Designing a minibinder for a DUF192 domain

The surface this binder covers is a patch of strands and adjoining loops, with hydrophobic side chains lying among charged and polar ones. It belongs to a DUF192 domain-containing protein from Candidatus Gottesmanbacteria. Every structure and binding outcome here comes from computation, and none from measurement.

The target: MARTGKDILSESARGRKLGAASAATHSPHLPFGRRPPVVRAIIRDQTFTIETAVTREERELGLGNRKTMPMDHGMVFLFGVRGKYDFWMRGMQFPLDFLWIGENKILDITTNVPPPVGNEPPVQLTAKVPVDKILELNAGTVSRLRIQIGDEITFVTN

The starting design, a 63-residue minibinder with three helices: MKKKVSEQEIKKEFGKLSLEDLEKKYQEVVKESEDKGVEPEEKVALAFYLMALKDLIRKKRKQ

Here is the predicted structure of the unmutated complex.
């Protein structure tokens, strides 16, 4: 069986650093000098402004070191290849809801994931099914919008 | 490549291609994504193209 081709986003899905690893090194770069590209995400008739994390560096930066995020904002981690990626909450300062996405469907949901407190180990998350995108939103969004596994989500570039 | 896209639109555009043509297109987009002159917003659009094409290839391989 031939291998399926290349992962445009690098092969770094192993371990505990993707997404949540962004926390420690994120702050110097993101808000000002270079804007991460944004896309719109539509879920349950709500439109979100979503920052993208495509490269390894962007995924490692993630949402870490931010104190808050607007309720209609989030970050999507794009992996190009379906896989079971590991995430963690290292450096996060507020709680998140995670949407684990394949194609245009929400395949799994993890809600109210807390940031680390003091010297506690960060929460670690592993995809239960292969996904090609992970969307991080403010905790409480899933409940507020009654988002369910199986719901459709559309990402549209700007 | 169109800059304003969704995966659903890309799948409509390329969904009728044969497996061979899909794989060829995928490799073309991979090569384009590796070009040093690609702007960040274009890189995101290319990522959506790659994801959509990969899904189409996967589905065609199951047929």
């Amino acid at each position: 069986m031939a291998r399926t081709g290349k992962d445009i986003l690098s092969e770094s899905a192993r371990g505990r650093k993707l997404g949540a690893a962004s926390a420690a090194t994120h702050s110097p770069h993101l808000p000002f000098g270079r804007r991460p590209p944004v896309v719109r995400a539509i879920i349950r008739d709500q439109t979100f402004t979503i920052e993208t994390a495509v490269t390894r560096e962007e995924r490692e930066l993630g949402l870490g070191n931010r104190k808050t995020m607007p309720m209609d904002h989030g970050m999507v981690f794009l992996f190009g290849v379906r896989g079971k990626y590991d995430f963690w909450m290292r450096g996060m300062q507020f709680p998140l809801d995670f949407l684990w996405i394949g194609e245009n469907k929400i395949l799994d949901i993890t809600t109210n994931v807390p940031p680390p407190v003091g010297n506690e180990p960060p929460v670690q998350l592993t995809a239960k099914v292969p996904v090609d995108k992970i969307l991080e939103l403010n905790a409480g969004t899933v409940s507020r919008l009654r988002i369910q596994i199986g719901d459709e989500i559309t990402f549209v570039t700007n | 490549m169109k800059k304003k896209v969704s995966e659903q639109e890309i799948k409509k555009e390329f969904g009728k291609l044969s497996l061979e043509d899909l794989e060829k297109k995928y490799q073309e987009v991979v090569k384009e994504s590796e070009d040093k002159g690609v702007e960040p917003e274009e890189k995101v659009a290319l990522a959506f193209y790659l994801m959509a094409l990969k899904d189409l290839i996967r589905k065609k391989r199951k047929q």

Each round mutates the current lead, initially the starting design, and is judged against it.

1. What does F48Y do in the binder's third helix? It brings a large predicted loss. Phe48 rests against the target's Val39, Leu78, Phe155 and Thr157, whereas the tyrosine variant has no reliable placement. The added hydroxyl may be hard to accommodate in such hydrophobic surroundings.

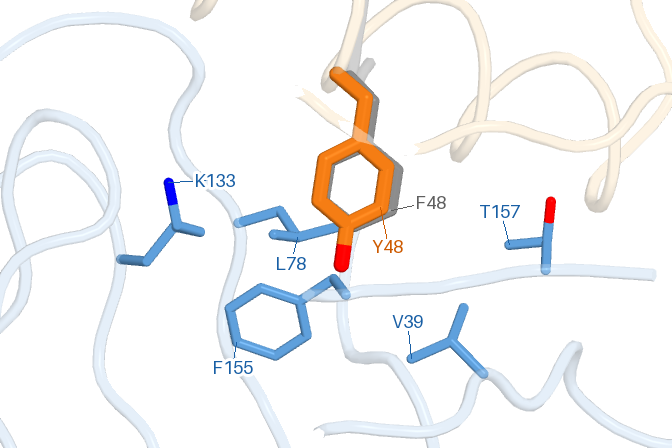
F48Y near the target's Val39, Leu78, Phe155 and Thr157, with the old side chain gray, the new one orange and target residues blue. Throughout, dashed lines are the polar contacts of just the one model drawn; some don't hold up in repeat predictions, and the text doesn't count them.

2. How does the first helix respond to Q8P+I10V? The result is a predicted gain, and this becomes the current lead. Gln8 lay against the target's Asn104 and hydrogen-bonded to Thr154; Pro8 nestles against both. Position 10 makes no lasting contact either way. The binder's Ser6 and Phe48 pick up target Val156, while its Lys3 loses a backbone hydrogen bond to Thr157. Proline may steady the start of the helix, but neither mutation is tested alone.

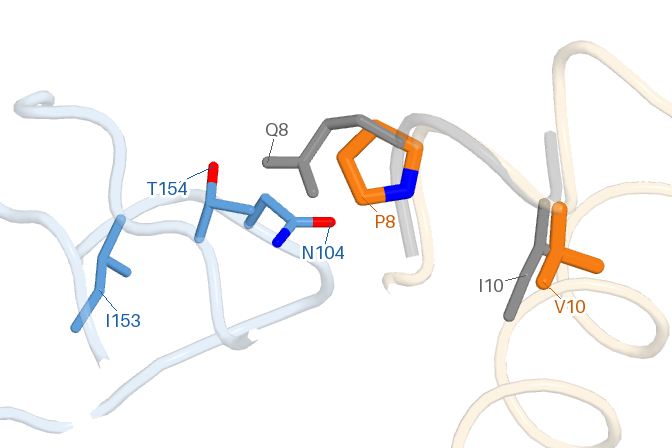
Q8P+I10V with the target's Asn104, Ile153 and Thr154.

3. What about E7T, next door? A predicted loss follows. Glu7 forms a salt bridge with the target's Lys133, though it also sits near the like-charged Asp132. Thr7 instead meets Asn104 and hydrogen-bonds to the backbone of Phe155. The binder's Lys11 also loses its salt bridge to target Glu103, so the new bonds apparently fail to repay the lost charge pairs.

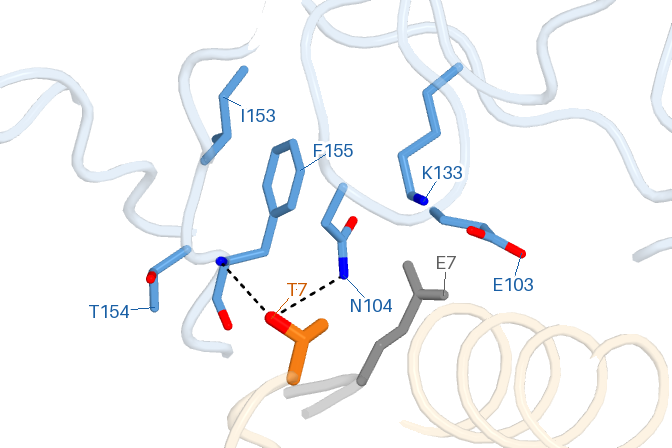
E7T with the target's Asn104, Lys133 and Phe155.

4. How does A45H fare in the third helix? It gives a predicted loss. Ala45 only grazes the target's Thr157, while histidine presses against it and adds a hydrogen bond. The extra contact does not explain the result.

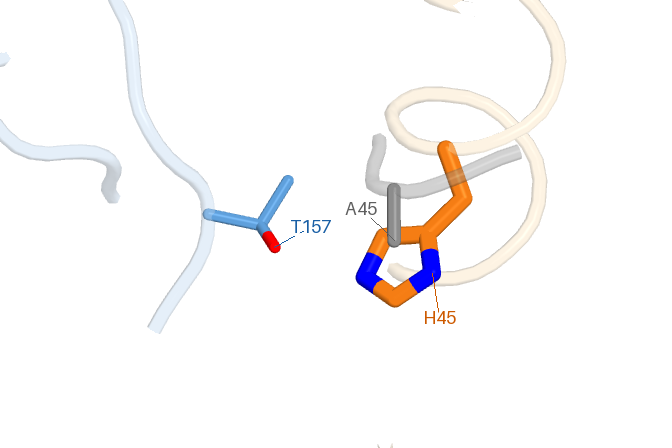
A45H beside the target's Thr157.

5. What happens with E7F? The predicted loss is large. The phenyl ring lies against the target's Asn104 but cannot pair with Lys133. The binder shifts, and its Ser6, Pro8 and Pro40 lose their contacts with target Val156, Asn104 and Pro37, respectively. A bulky, uncharged ring seems ill suited to this polar spot.

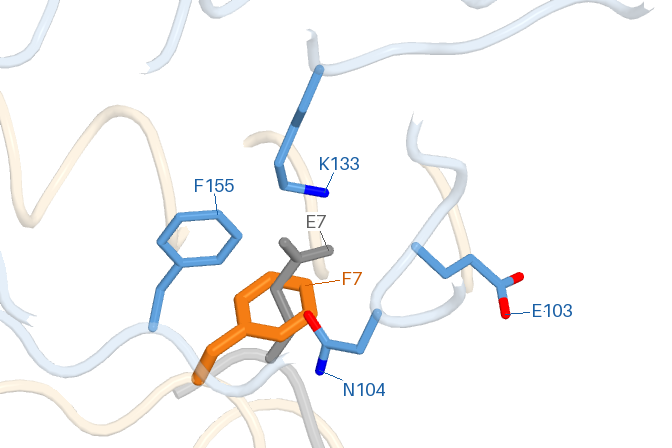
E7F with the target's Glu103, Asn104, Lys133 and Phe155.

6. Where does V30A+E41D, in the second and third helices, take us? Predicted binding is essentially unchanged, and the current lead stays. Val30 brushes the target's Lys6, whereas Ala30 settles against Asp7. Position 41 skims target Pro37 with either acid. The binder's Glu34 gains a hydrogen bond to the backbone of target Asp7, while Ser6 and Phe48 let go of target Val156. These changes may simply cancel.

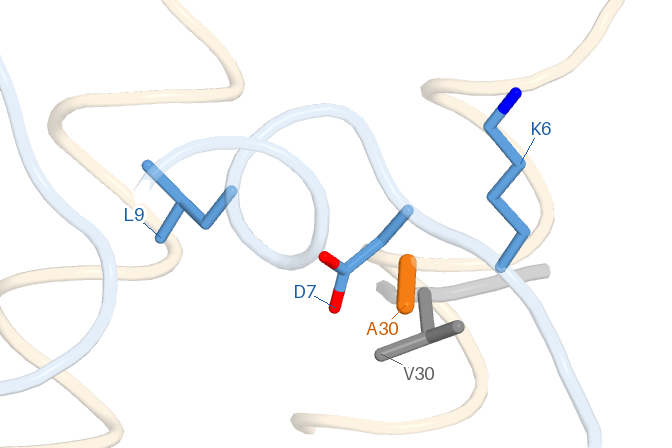
V30A with the target's Lys6, Asp7 and Leu9.

7. And if the mutation is E7Y? Here we see a large predicted loss. Tyrosine leans on the target's Asn104, and the bridge to Lys133 disappears. The binder's Asp55 gains a salt bridge to target Arg82, but its Lys11 loses the one to Glu103. A hydroxyl on the ring appears to be no substitute for a charge.

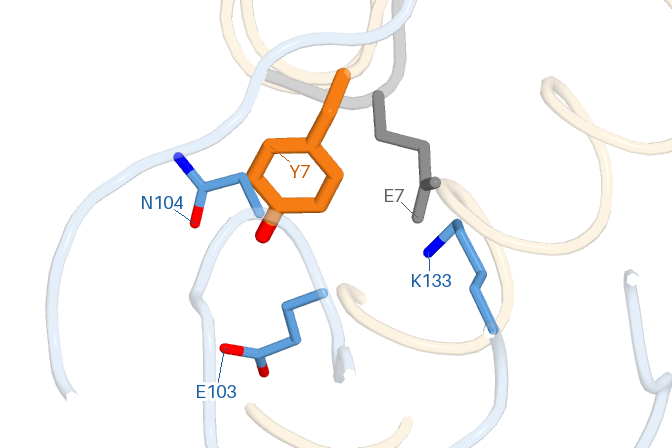
E7Y with the target's Glu103, Asn104 and Lys133.

8. What comes of V5R+D55K? The pair produces a large predicted loss. Val5, in the binder's opening loop, hydrogen-bonds through its backbone to the target's Thr157. Asp55, in the third helix, sits near the target's acidic Glu103 and Asp132, so lysine looks sensible there on charge alone. Yet the variant cannot be placed with confidence, and either mutation could be responsible.

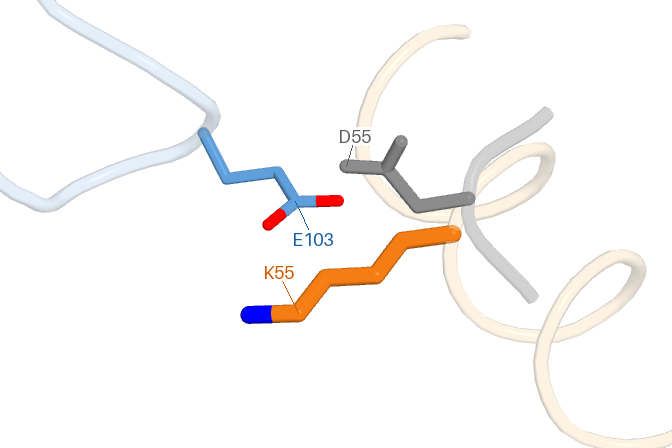
D55K beside the target's Glu103.

9. What is the effect of K3L+E34D, in the opening loop and second helix? Again the predicted loss is large. Position 3 stays at the fringe of the target's Thr157. Glu34 rests on target Lys6, while the shorter Asp34 only just reaches Asp7. The binder's Lys4 and Pro8 also slip off target Val156 and Asn104. The loosened packing may matter, but we cannot separate the mutations.

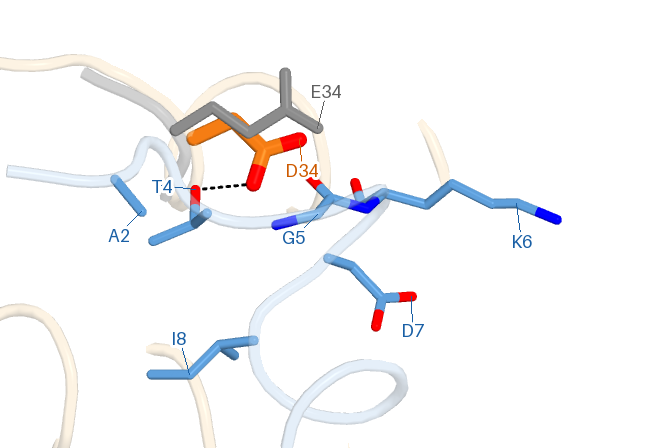
E34D with the target's Lys6, Asp7 and Ile8.

10. How does the opening loop take S6D? It suffers a large predicted loss in binding. Ser6 sits against the target's Val156, and with aspartate no dependable pose emerges. A charged group may be costly so close to that hydrophobic strand residue.

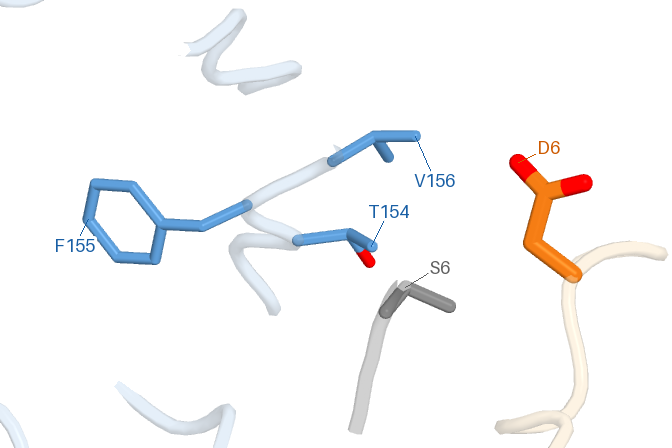
S6D, overlaid on the earlier design's pose, with the target's Thr154, Phe155 and Val156.

11. What does E7Q do, keeping the shape but removing the charge? The outcome is a predicted loss. Gln7 contacts the target's Asn104 instead of bridging to Lys133, and the binder's Lys11 parts from target Glu103. Every replacement so far gives up the Lys133 bridge and displaces binder Pro8 from Asn104, suggesting that the charge helps seat this helix.

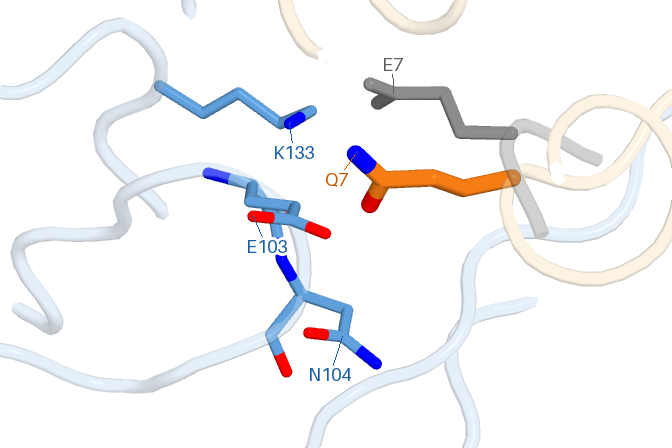
E7Q with the target's Glu103, Asn104 and Lys133.

12. What about S33H, in the second helix? This comes out as a large predicted loss. Ser33 has no consistent partner in the current lead, and histidine scarcely reaches the target's Val54. The binder's Phe48 loses touch with target Val156, but such modest changes leave the size of the loss unexplained.

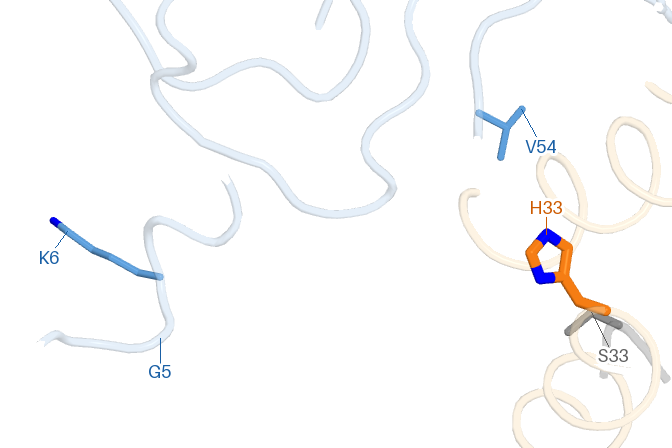
S33H with the target's Gly5, Lys6 and Val54.

13. What does K4N bring to the opening loop? It yields a predicted gain and becomes the current lead. Lys4 lies on the target's Val156 but close to Arg40, another positive charge. Asn4 hydrogen-bonds to Arg40 and pairs its backbone with that of target Thr157. The binder's Ala45 also closes on Thr157, while its Phe48 loses target Val39 and Val156. Trading repulsion for hydrogen bonding plausibly accounts for the gain.

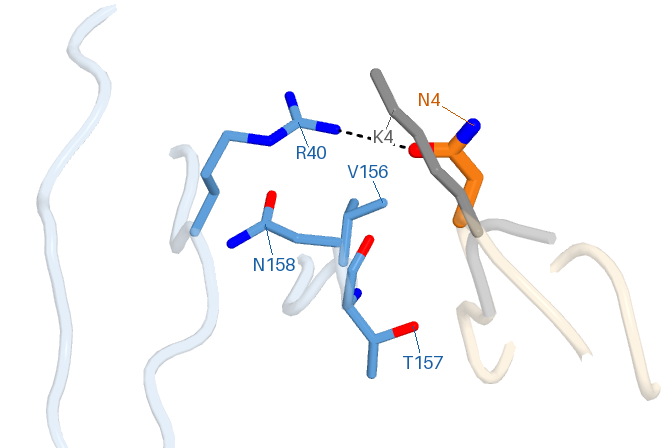
K4N with the target's Arg40, Val156, Thr157 and Asn158.

14. How much does V5I, one extra methylene, matter? It causes a large predicted loss. Ile5 keeps valine's backbone hydrogen bonds and packing with the target's Thr157, and the binder's Glu41 even gains a salt bridge to target Arg34. The contacts offer no clear explanation.

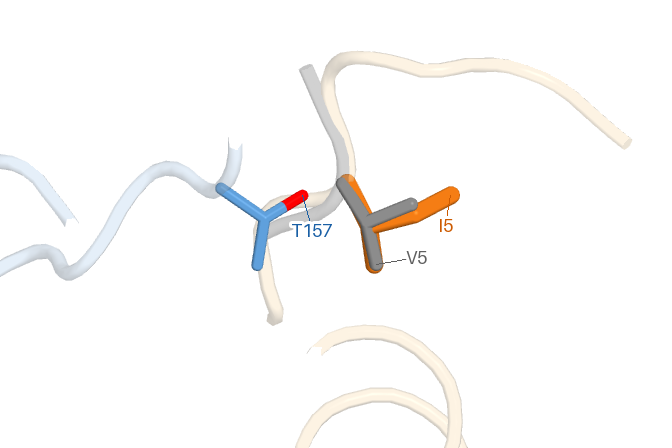
V5I beside the target's Thr157.

15. And V5M, with an unbranched side chain? That too is a large predicted loss. Met5 hardly reaches the target's Thr157, and the backbone hydrogen bonds are gone. Since isoleucine also fares poorly, the position may need valine's compact size as well as its hydrophobicity.

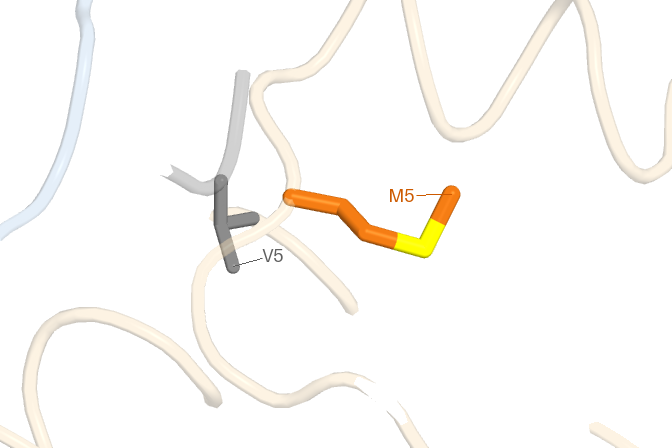
V5M, with the old binder overlaid on the new pose and no target residue near enough to draw.

16. What follows from S6M+A45N? A large loss is predicted. In the current lead, Ser6 lightly touches the target's Thr154, Phe155 and Val156, and Ala45 rests on Thr157. With both enlarged, the binding pose is uncertain. Crowding is possible, though neither mutation can be singled out.

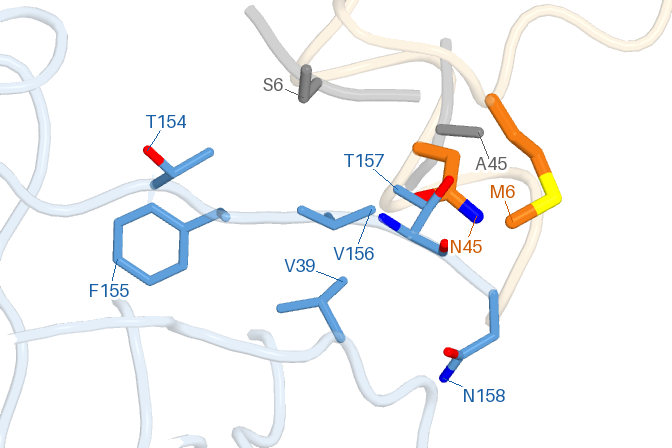
S6M+A45N, overlaid on the earlier design's pose, with the target's Thr154, Phe155, Val156 and Thr157.

17. What happens when S6G removes the side chain? The model returns a large predicted loss. Gly6 keeps none of serine's light contacts with the target's Thr154, Phe155 and Val156, and the binder adopts a different pose. Given the other variants here, serine may be both small enough to fit and able to hold the turn into the first helix.

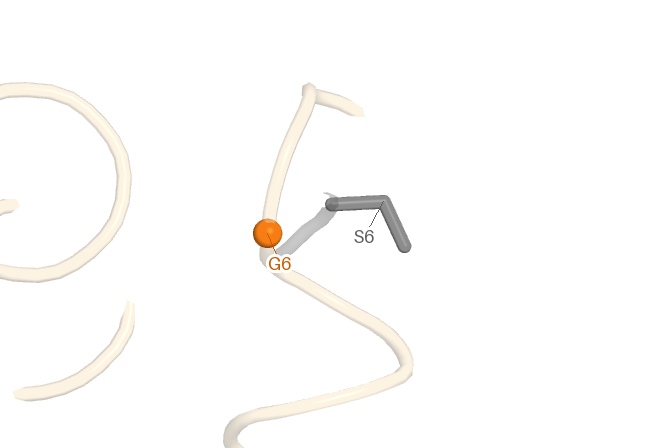
S6G, with the old binder overlaid on the new pose and no target residue near enough to draw.

The best design is the lead from round 13, carrying K4N+Q8P+I10V. It has a confidently modelled interface and shows a large predicted gain over the start.

Its sequence: MKKNVSEPEVKKEFGKLSLEDLEKKYQEVVKESEDKGVEPEEKVALAFYLMALKDLIRKKRKQ

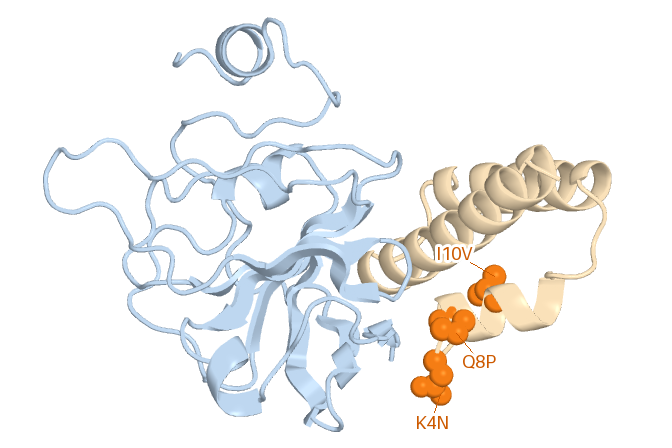
The final complex, with the target pale blue, the binder pale orange and the side chains that differ from the start as orange spheres.

So what does this target want? The predictions favor a binder loop that pairs its backbone with target Thr157, with neutral Asn4 hydrogen-bonding to Arg40, followed by compact Val5 and Ser6. In the first helix, they favor acidic Glu7 opposite target Lys133, and retain Pro8, introduced together with Val10, against Asn104 and Thr154.

The third helix supplies the hydrophobic contacts: Phe48 on target Leu78 and Phe155, Met51 on Leu78 and Val44 on Pro37, with small Ala45 beside Thr157. The binder's basic Lys11, Arg58 and Lys59 all pair with target Glu103, although these positions, like 44 and 51, are never varied.

The predictions argue against a hydroxyl on the binder's ring at position 48, an uncharged residue at 7, lysine at 4, anything longer than valine at 5, aspartate or glycine at 6, and histidine at 33 or 45.